The starting design is a 126-residue nanobody that sits against a bacterial phage P1-related protein, using all three of its binding loops (CDRs).

Target: MATNMADNNWLPPIMPCADLNDWQRYEDILYKVYLDDLFHNPPKYLGMVVKTKYHPPYKNKAYSFWHLTHEGKIEDQRTPDLRRCERLCWVKPIINHHQDLMCWVRPDKNNRHYIWHKNEKYLIVLQPIKDFYLLVTAYQISEVWRAERYTQEAERYA

Starting binder: DVQLVESGGGLVQAGGSLRLSCAASGFTFGDYEMYWGRQAPGKGREWVSGISGDGDITAYASSVKGRFTISRDNAKNTLYLQMNNLKPEDTALYYCVKGPPADPGAPYDSSGSDYWGQGTQVTVSS

The predicted pose of the binder on its target:
Amino acid sequence: MATNMADNNWLPPIMPCADLNDWQRYEDILYKVYLDDLFHNPPKYLGMVVKTKYHPPYKNKAYSFWHLTHEGKIEDQRTPDLRRCERLCWVKPIINHHQDLMCWVRPDKNNRHYIWHKNEKYLIVLQPIKDFYLLVTAYQISEVWRAERYTQEAERYA
Amino acid sequence: DVQLVESGGGLVQAGGSLRLSCAASGFTFGDYEMYWGRQAPGKGREWVSGISGDGDITAYASSVKGRFTISRDNAKNTLYLQMNNLKPEDTALYYCVKGPPADPGAPYDSSGSDYWGQGTQVTVSS
């Protein structure tokens, strides 16, 4: 009752790990999604391309890939975040459908743009750079209070 | 070491006011979102109010909106909760909570990121 798939008919199904014993295969599948959706065929936001950060790479994969799929600050100490991994395929569609979602600019020195999918509690943060947007982060908010705070922030600055 | 020390609780009649304070140490206070939680007898912990790192963005649970005001003074490393028009259902142990980093691009581990203080008791008599 609370969430209706008709409200998200452009949002693809999540991509769970099919075989926990073959994590490397899952990671490589996710990296192909990253490359297809965010590197080779990037989305647009407000008429400009959304780019990700490649450097510094780790294990021949882009910096943003690890940030979008793992927890932690230090590359050899990162752990997978299954909720982020499963929803990597959501990043491009959500950006492409931003006109149907709650969007705002936080009034601070960075002037970051926020895209909020309220029903799925999914947050995307973009940083304006001269002629493109940099994808800062994208993930699902697990805490009820933080999700409500983002909703109230969106309502204030929309 | 992170420390959060709440104060200002007590016994108050319905309709009254209290101001809670939370002294924070052991971390860069302004780099973190902060919130107040509470736990009434026989109930689970619930969030009450939250505030952004710079103090400009606040949010409230529906049960307290319009009656409670969260604020912070980053120069004093102190979080506040002004509670007005108190009701018996506000009776609870109130906790200061260190939330996630203020920068959403900073990494965090949701499984262990929040730190809860010891709490201060608020009792509202009818």

Numbering runs sequentially along each chain, without an antibody scheme, and residues are the binder's unless marked as the target's. Every structure and binding effect described here is computed, not measured.

In CDR1, Glu33 forms salt bridges with target Arg146 and Arg149, while Tyr35 joins framework Trp47 against target Trp145. CDR2 lies farther along the same helix. In CDR3, Asp103 pairs with target Arg112, and Pro104 rests on target strand residues Tyr114 and Val125.

## Variant 1

Ala102Ser and Gly105Ala alter CDR3 residues that graze the target, the first at its Arg106, the second at its His67, Val136 and Thr137. In silico, they should leave affinity about the same. Ala105 also brushes target Arg112, but such light contacts probably add little. The starting design remains the template, the best design so far.

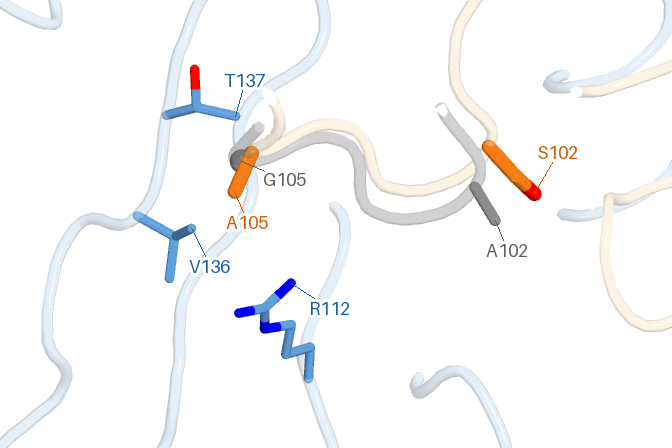
Gly105Ala and Ala102Ser near target Arg112, Val136 and Thr137, with old side chains gray, new ones orange and target residues blue. Dashes in these pictures mark polar contacts in a single prediction; a bond that most other predictions lack is treated as absent in the text.

## Variant 2

The binder is altered by Glu33Lys, Ala59Val, Pro104Ser and Asp109Tyr. Glu33 and Ala59 meet target Arg149, Pro104 covers the strands, and Asp109 lies near like-charged target Glu71. The predicted grip is greatly loosened, and no reliable pose emerges. Lysine facing two arginines is one plausible cause.

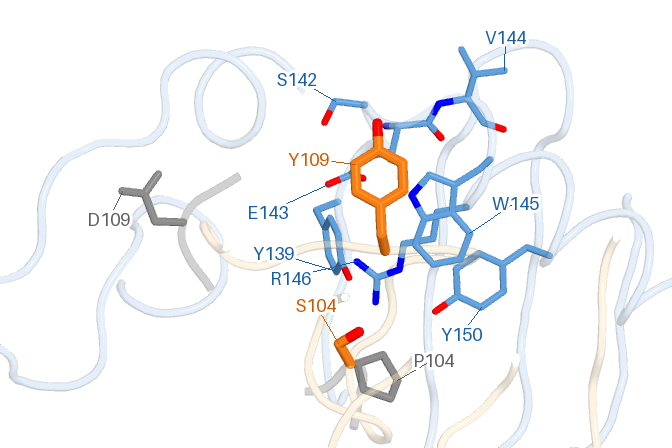
Asp109Tyr and Pro104Ser laid onto the template's pose, with target Tyr139, Glu143 and Arg146.

## Variant 3

Glu33Asp shortens the arginine-bound acid, and Ile57Phe enlarges a residue touching target Arg106, Glu153 and Tyr157. Asp109Gly removes the charge near target Glu71, and Asp114His changes a residue with no stable partner. Together these substitutions favor predicted binding, and the variant becomes the template.

In a shifted pose, Asp33 keeps both salt bridges, His114 meets target Glu143, and Phe57 spreads across target Arg149, Gln152, Glu153, Arg156 and Tyr157. Broader packing and reduced repulsion may both contribute.

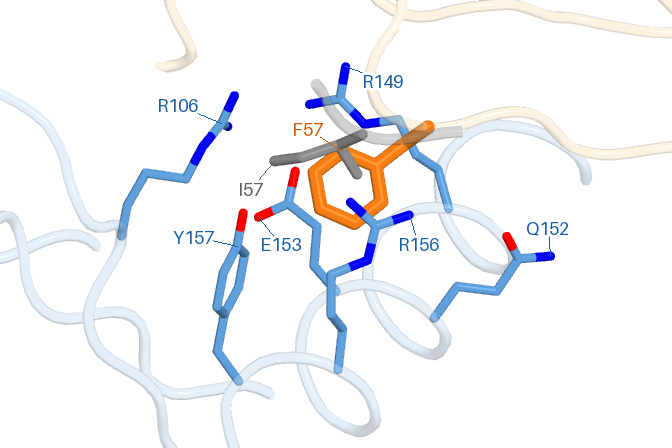
Ile57Phe with target Arg149, Gln152, Glu153, Arg156 and Tyr157.

## Variant 4

Asp33Glu lengthens the acid paired with target Arg146 and Arg149, while Asp103Gly removes the one paired with target Arg112. The combination appears to impair modelled binding severely, leaving no dependable pose. Since the starting design accommodates Glu33, the lost Asp103 salt bridge is the likelier cause.

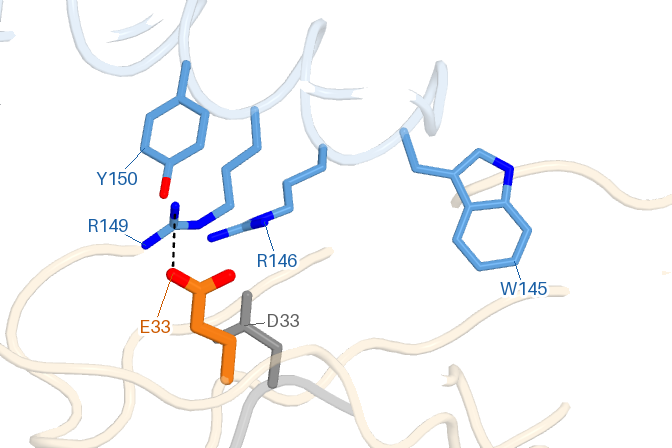
Asp33Glu with target Trp145, Arg146 and Arg149.

## Variant 5

Tyr108His replaces a ring that lies against target Tyr139 and hydrogen-bonds to target Glu143. Gly112Leu adds bulk near target Glu71. In silico, the pair should not appreciably alter affinity, so the template stays. His108 makes only glancing contacts and Leu112 no lasting ones, suggesting that the tyrosine is dispensable.

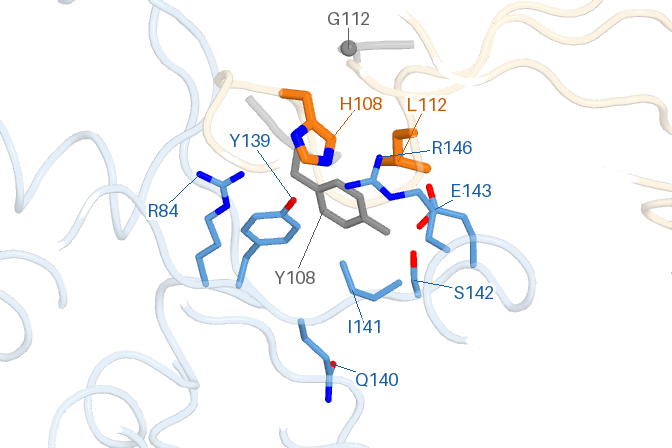
Tyr108His and Gly112Leu with target Arg84, Tyr139 and Glu143.

## Variant 6

The binder is altered by Tyr108Leu, at the same ring, and Gly109Asp, at the edge of target Glu71. Its computed grip stays much as it was, and neither substitution is kept. Leu108 meets target Arg84 and forms a backbone hydrogen bond with target Gly72. Asp109 only skims target Glu71, which may explain why its charge is tolerated.

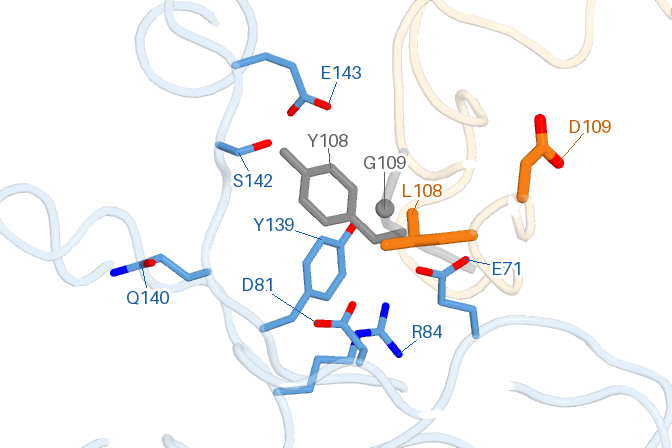
Tyr108Leu and Gly109Asp with target Glu71, Arg84 and Tyr139.

## Variant 7

Tyr35Asp replaces a ring resting on target Trp145, and Gly109Thr adds a side chain near target Glu71. These substitutions favor binding in the model, and both enter the template.

As the pose shifts, Asp35 forms a salt bridge with target Arg146, Thr109 leans on target Tyr139, and Trp47 gains contact with target Glu148 and Arg149. A second acid plausibly suits the arginine pair, although its effect is not isolated.

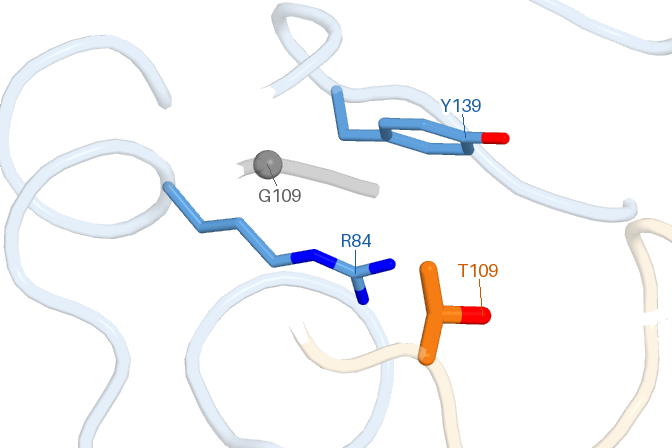
Gly109Thr with target Arg84 and Tyr139, the old binder laid onto the new pose.

## Variant 8

Ser52Asp and Ala106Ser change residues in faint contact with target Arg149 and His67, respectively. They appear to impair predicted binding greatly. Asp52 gains no salt bridge, Ser106 has no steady partner, and target Arg149 trades contact with Phe57 for contacts with the CDR1 acids. These modest changes do not explain so large a loss.

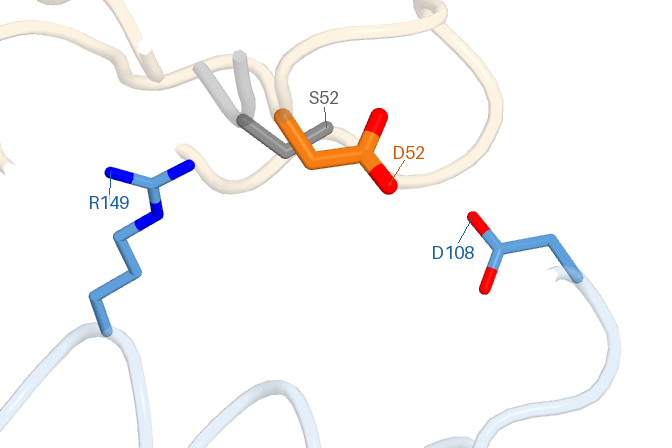
Ser52Asp with target Asp108 and Arg149.

## Variant 9

Ser52Leu and Asp56Gln alter residues that brush target Arg149 and Arg156, while Thr109Lys and Ser110Phe replace a contact with target Tyr139 and a hydrogen bond to target Glu71. In silico, the set should lower affinity. Leu52 reaches target Arg106 and Lys109 pairs with target Glu71, but the new contacts apparently fail to repay those lost.

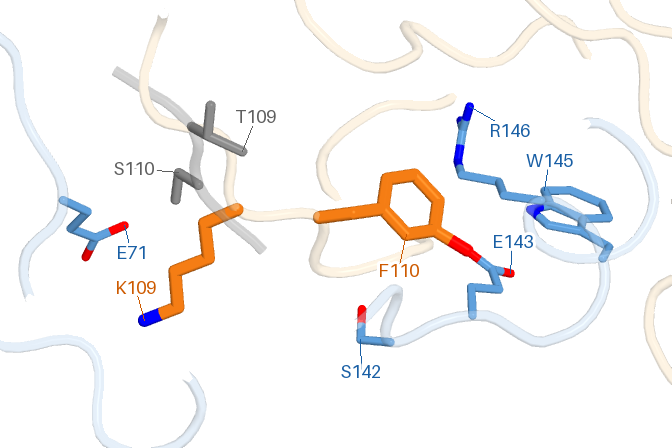
Ser110Phe and Thr109Lys with target Glu71 and Ser142, the old binder laid onto the new pose.

## Variant 10

The binder is altered by Phe57Ser and Asp103Ser, removing the ring on the target helix and the acid paired with target Arg112. Its modelled grip is thereby loosened. The pose shifts, Ser57 moves to target Arg106, Pro107 and Tyr157, and Ser103 scarcely reaches target Arg112. Either the lost packing or the lost salt bridge could be responsible.

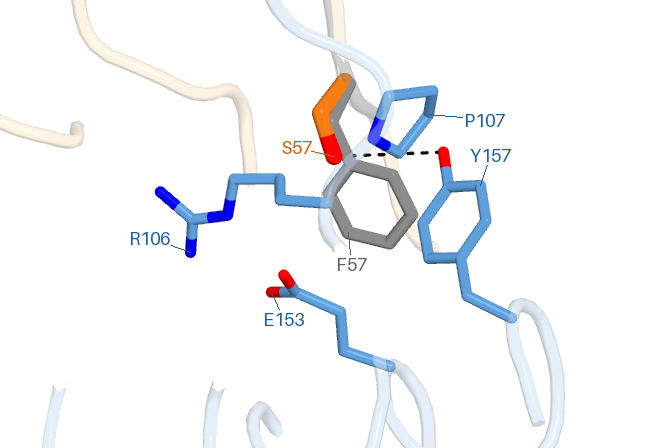
Phe57Ser with target Arg106, Pro107 and Tyr157, the old binder laid onto the new pose.

## Variant 11

Pro104Thr and Pro107Phe replace prolines lying on the target's strands and its Lys73, while Ser110Gly and Ser111Arg change serines beside target Glu71. These substitutions within CDR3 strongly disfavor predicted binding. No convincing pose is found, perhaps because the prolines help shape the loop as well as touch the target.

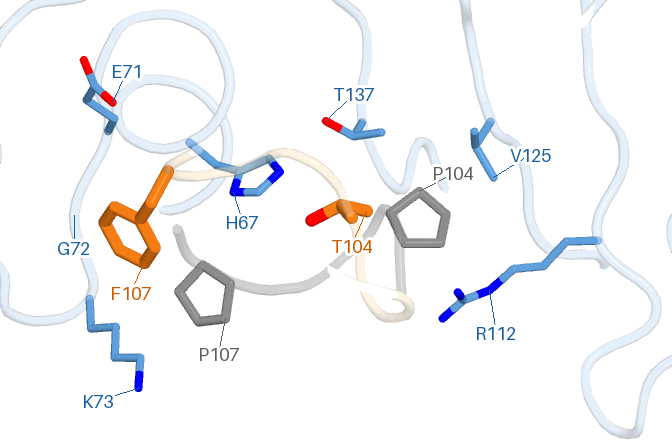
Pro107Phe and Pro104Thr laid onto the template's pose, with target Gly72, Lys73 and Val125.

## Variant 12

Thr58Gly and Ala59Thr alter residues along the target helix, Pro104Trp enlarges the residue on target Tyr114 and Val125, and His114Arg replaces a hydrogen-bond partner of target Glu143. Together they appear to impair computed binding sharply. The binder cannot be placed reliably. Tryptophan may be too large for the proline's site, though the other substitutions could contribute.

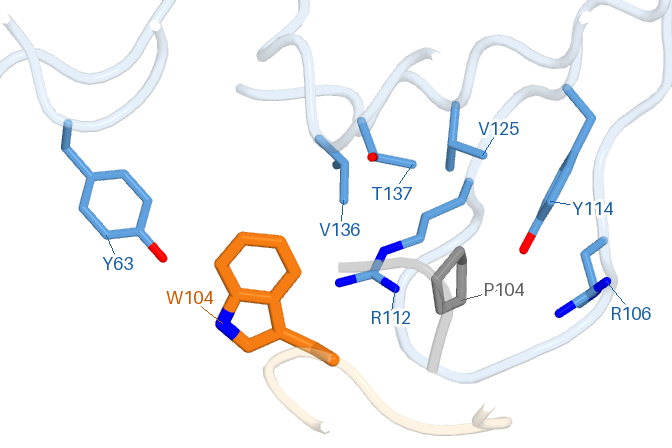
Pro104Trp laid onto the template's pose, with target Arg112, Tyr114 and Val125.

## Variant 13

Gly53Ala and Ser111Pro change residues with little or no target contact, Phe57Ser removes the ring from the helix, and Pro107Ala trims the residue on target Lys73. In silico, they should lower affinity greatly. Ser57 again moves to target Arg106 and Pro107 in a shifted pose, and Asp103 loses its salt bridge. The repeated shift suggests that Phe57 helps position the binder.

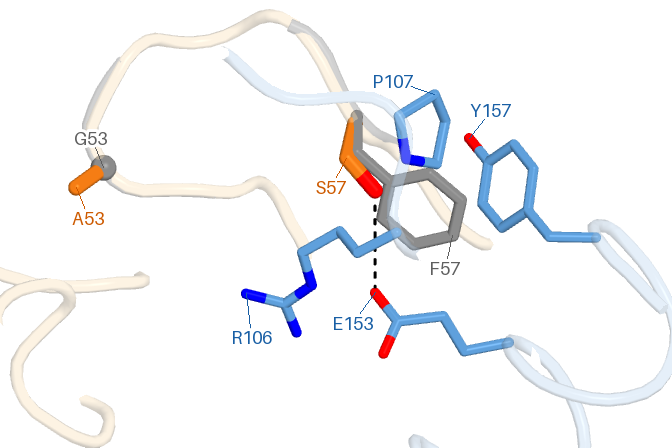
Phe57Ser and Gly53Ala with target Arg106, Pro107 and Glu153, the old binder laid onto the new pose.

## Variant 14

The binder is altered by Ser52Asn, Tyr108His and Ser111Gly, all at lightly engaged positions, and by His114Trp, at the hydrogen bond to target Glu143. Its predicted grip is greatly loosened, with no trustworthy pose. Tyr108His is tolerated in variant 5, on an earlier template, so suspicion falls more on the other three.

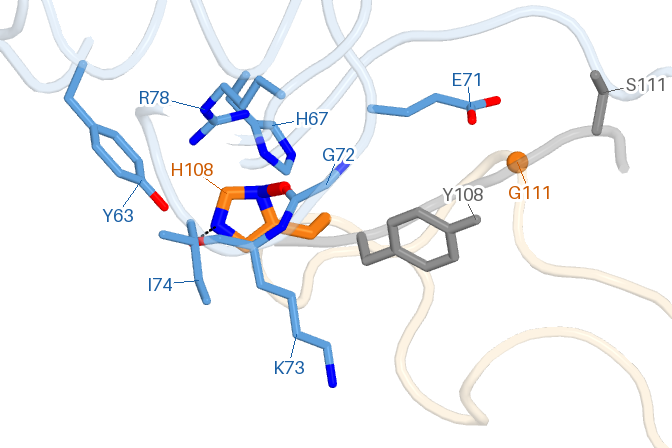
Tyr108His and Ser111Gly with target Glu71, Gly72 and Lys73.

## Variant 15

Tyr108Gly removes a ring that now only skims target Glu71, Gly72 and Lys73, and Thr109Gly removes the side chain against target Tyr139. These substitutions within CDR3 favor modelled binding, and both are carried forward.

Backbone hydrogen bonds now join Gly108 to target Glu71, and both Gly109 and Pro104 to target Tyr139. Glycine's small size and conformational freedom probably let the main chain settle against the target.

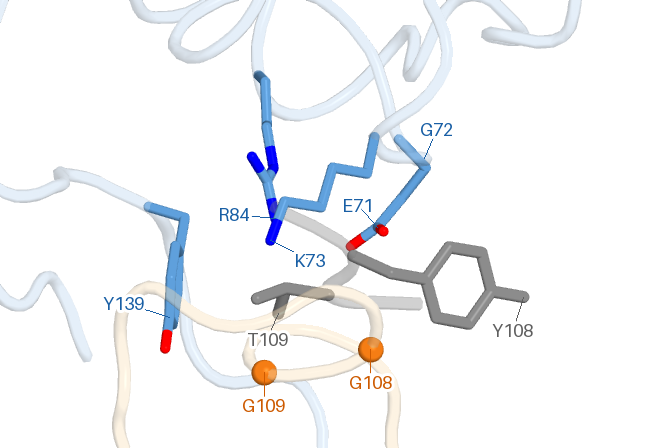
Thr109Gly and Tyr108Gly with target Glu71, Arg84 and Tyr139.

## Variant 16

Asp33Trp and Asp35Trp replace two acids that now both pair with target Arg149. They appear to impair predicted binding drastically, and no credible pose remains. The likely reason is that bulky, neutral rings forfeit both salt bridges and crowd the helix.

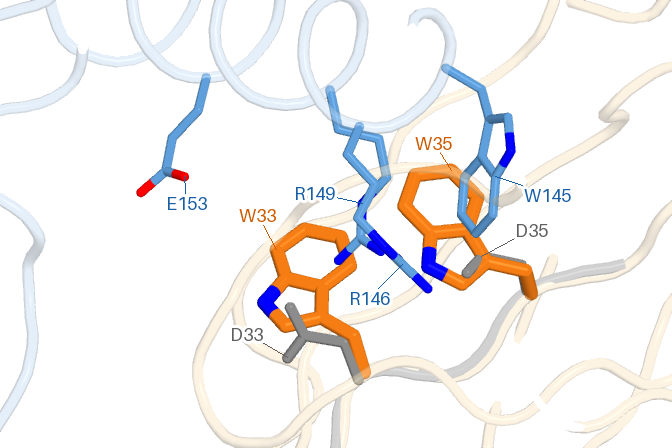
Asp35Trp and Asp33Trp laid onto the template's pose, with target Trp145, Arg146 and Arg149.

## What the target wants

The best design is variant 15: DVQLVESGGGLVQAGGSLRLSCAASGFTFGDYDMDWGRQAPGKGREWVSGISGDGDFTAYASSVKGRFTISRDNAKNTLYLQMNNLKPEDTALYYCVKGPPADPGAPGGSSGSHYWGQGTQVTVSS

It differs from the start by Glu33Asp, Tyr35Asp, Ile57Phe, Tyr108Gly, Asp109Gly and Asp114His. It is predicted to bind far better, with moderate confidence in the modelled interface.

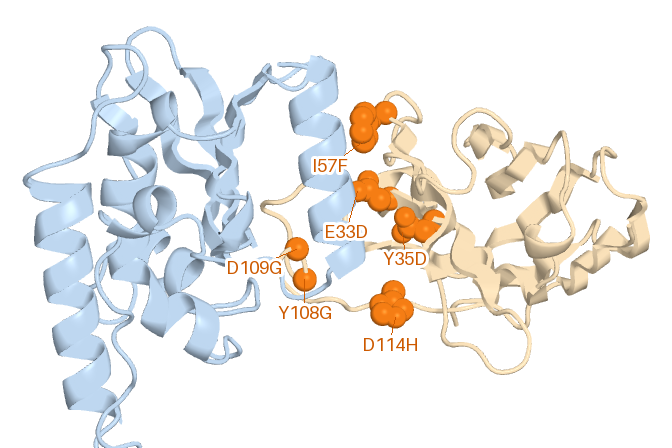
The final complex, with the target pale blue, the binder pale orange and side chains that differ from the start as orange spheres.

Along the target helix, the predictions favor short acids at binder positions 33 and 35, facing target Arg149. Aromatic residues lie nearby, with Trp47 on target Trp145 and Phe57 across target Gln152, Glu153, Arg156 and Tyr157.

In CDR3, they favor an acid at 103 for target Arg112, proline at 104 on the strands and at 107 on target Lys73, and glycines at 108 and 109 for backbone hydrogen bonding. Ser110 and His114 supply polar partners for target Glu71 and Glu143.

Because every variant combines substitutions, these preferences are inferences. The predictions argue against positive charge or bulk at the CDR1 acids, serine at 57, and replacing Ser52, Asp103, Pro104, Pro107, Ser110 or His114.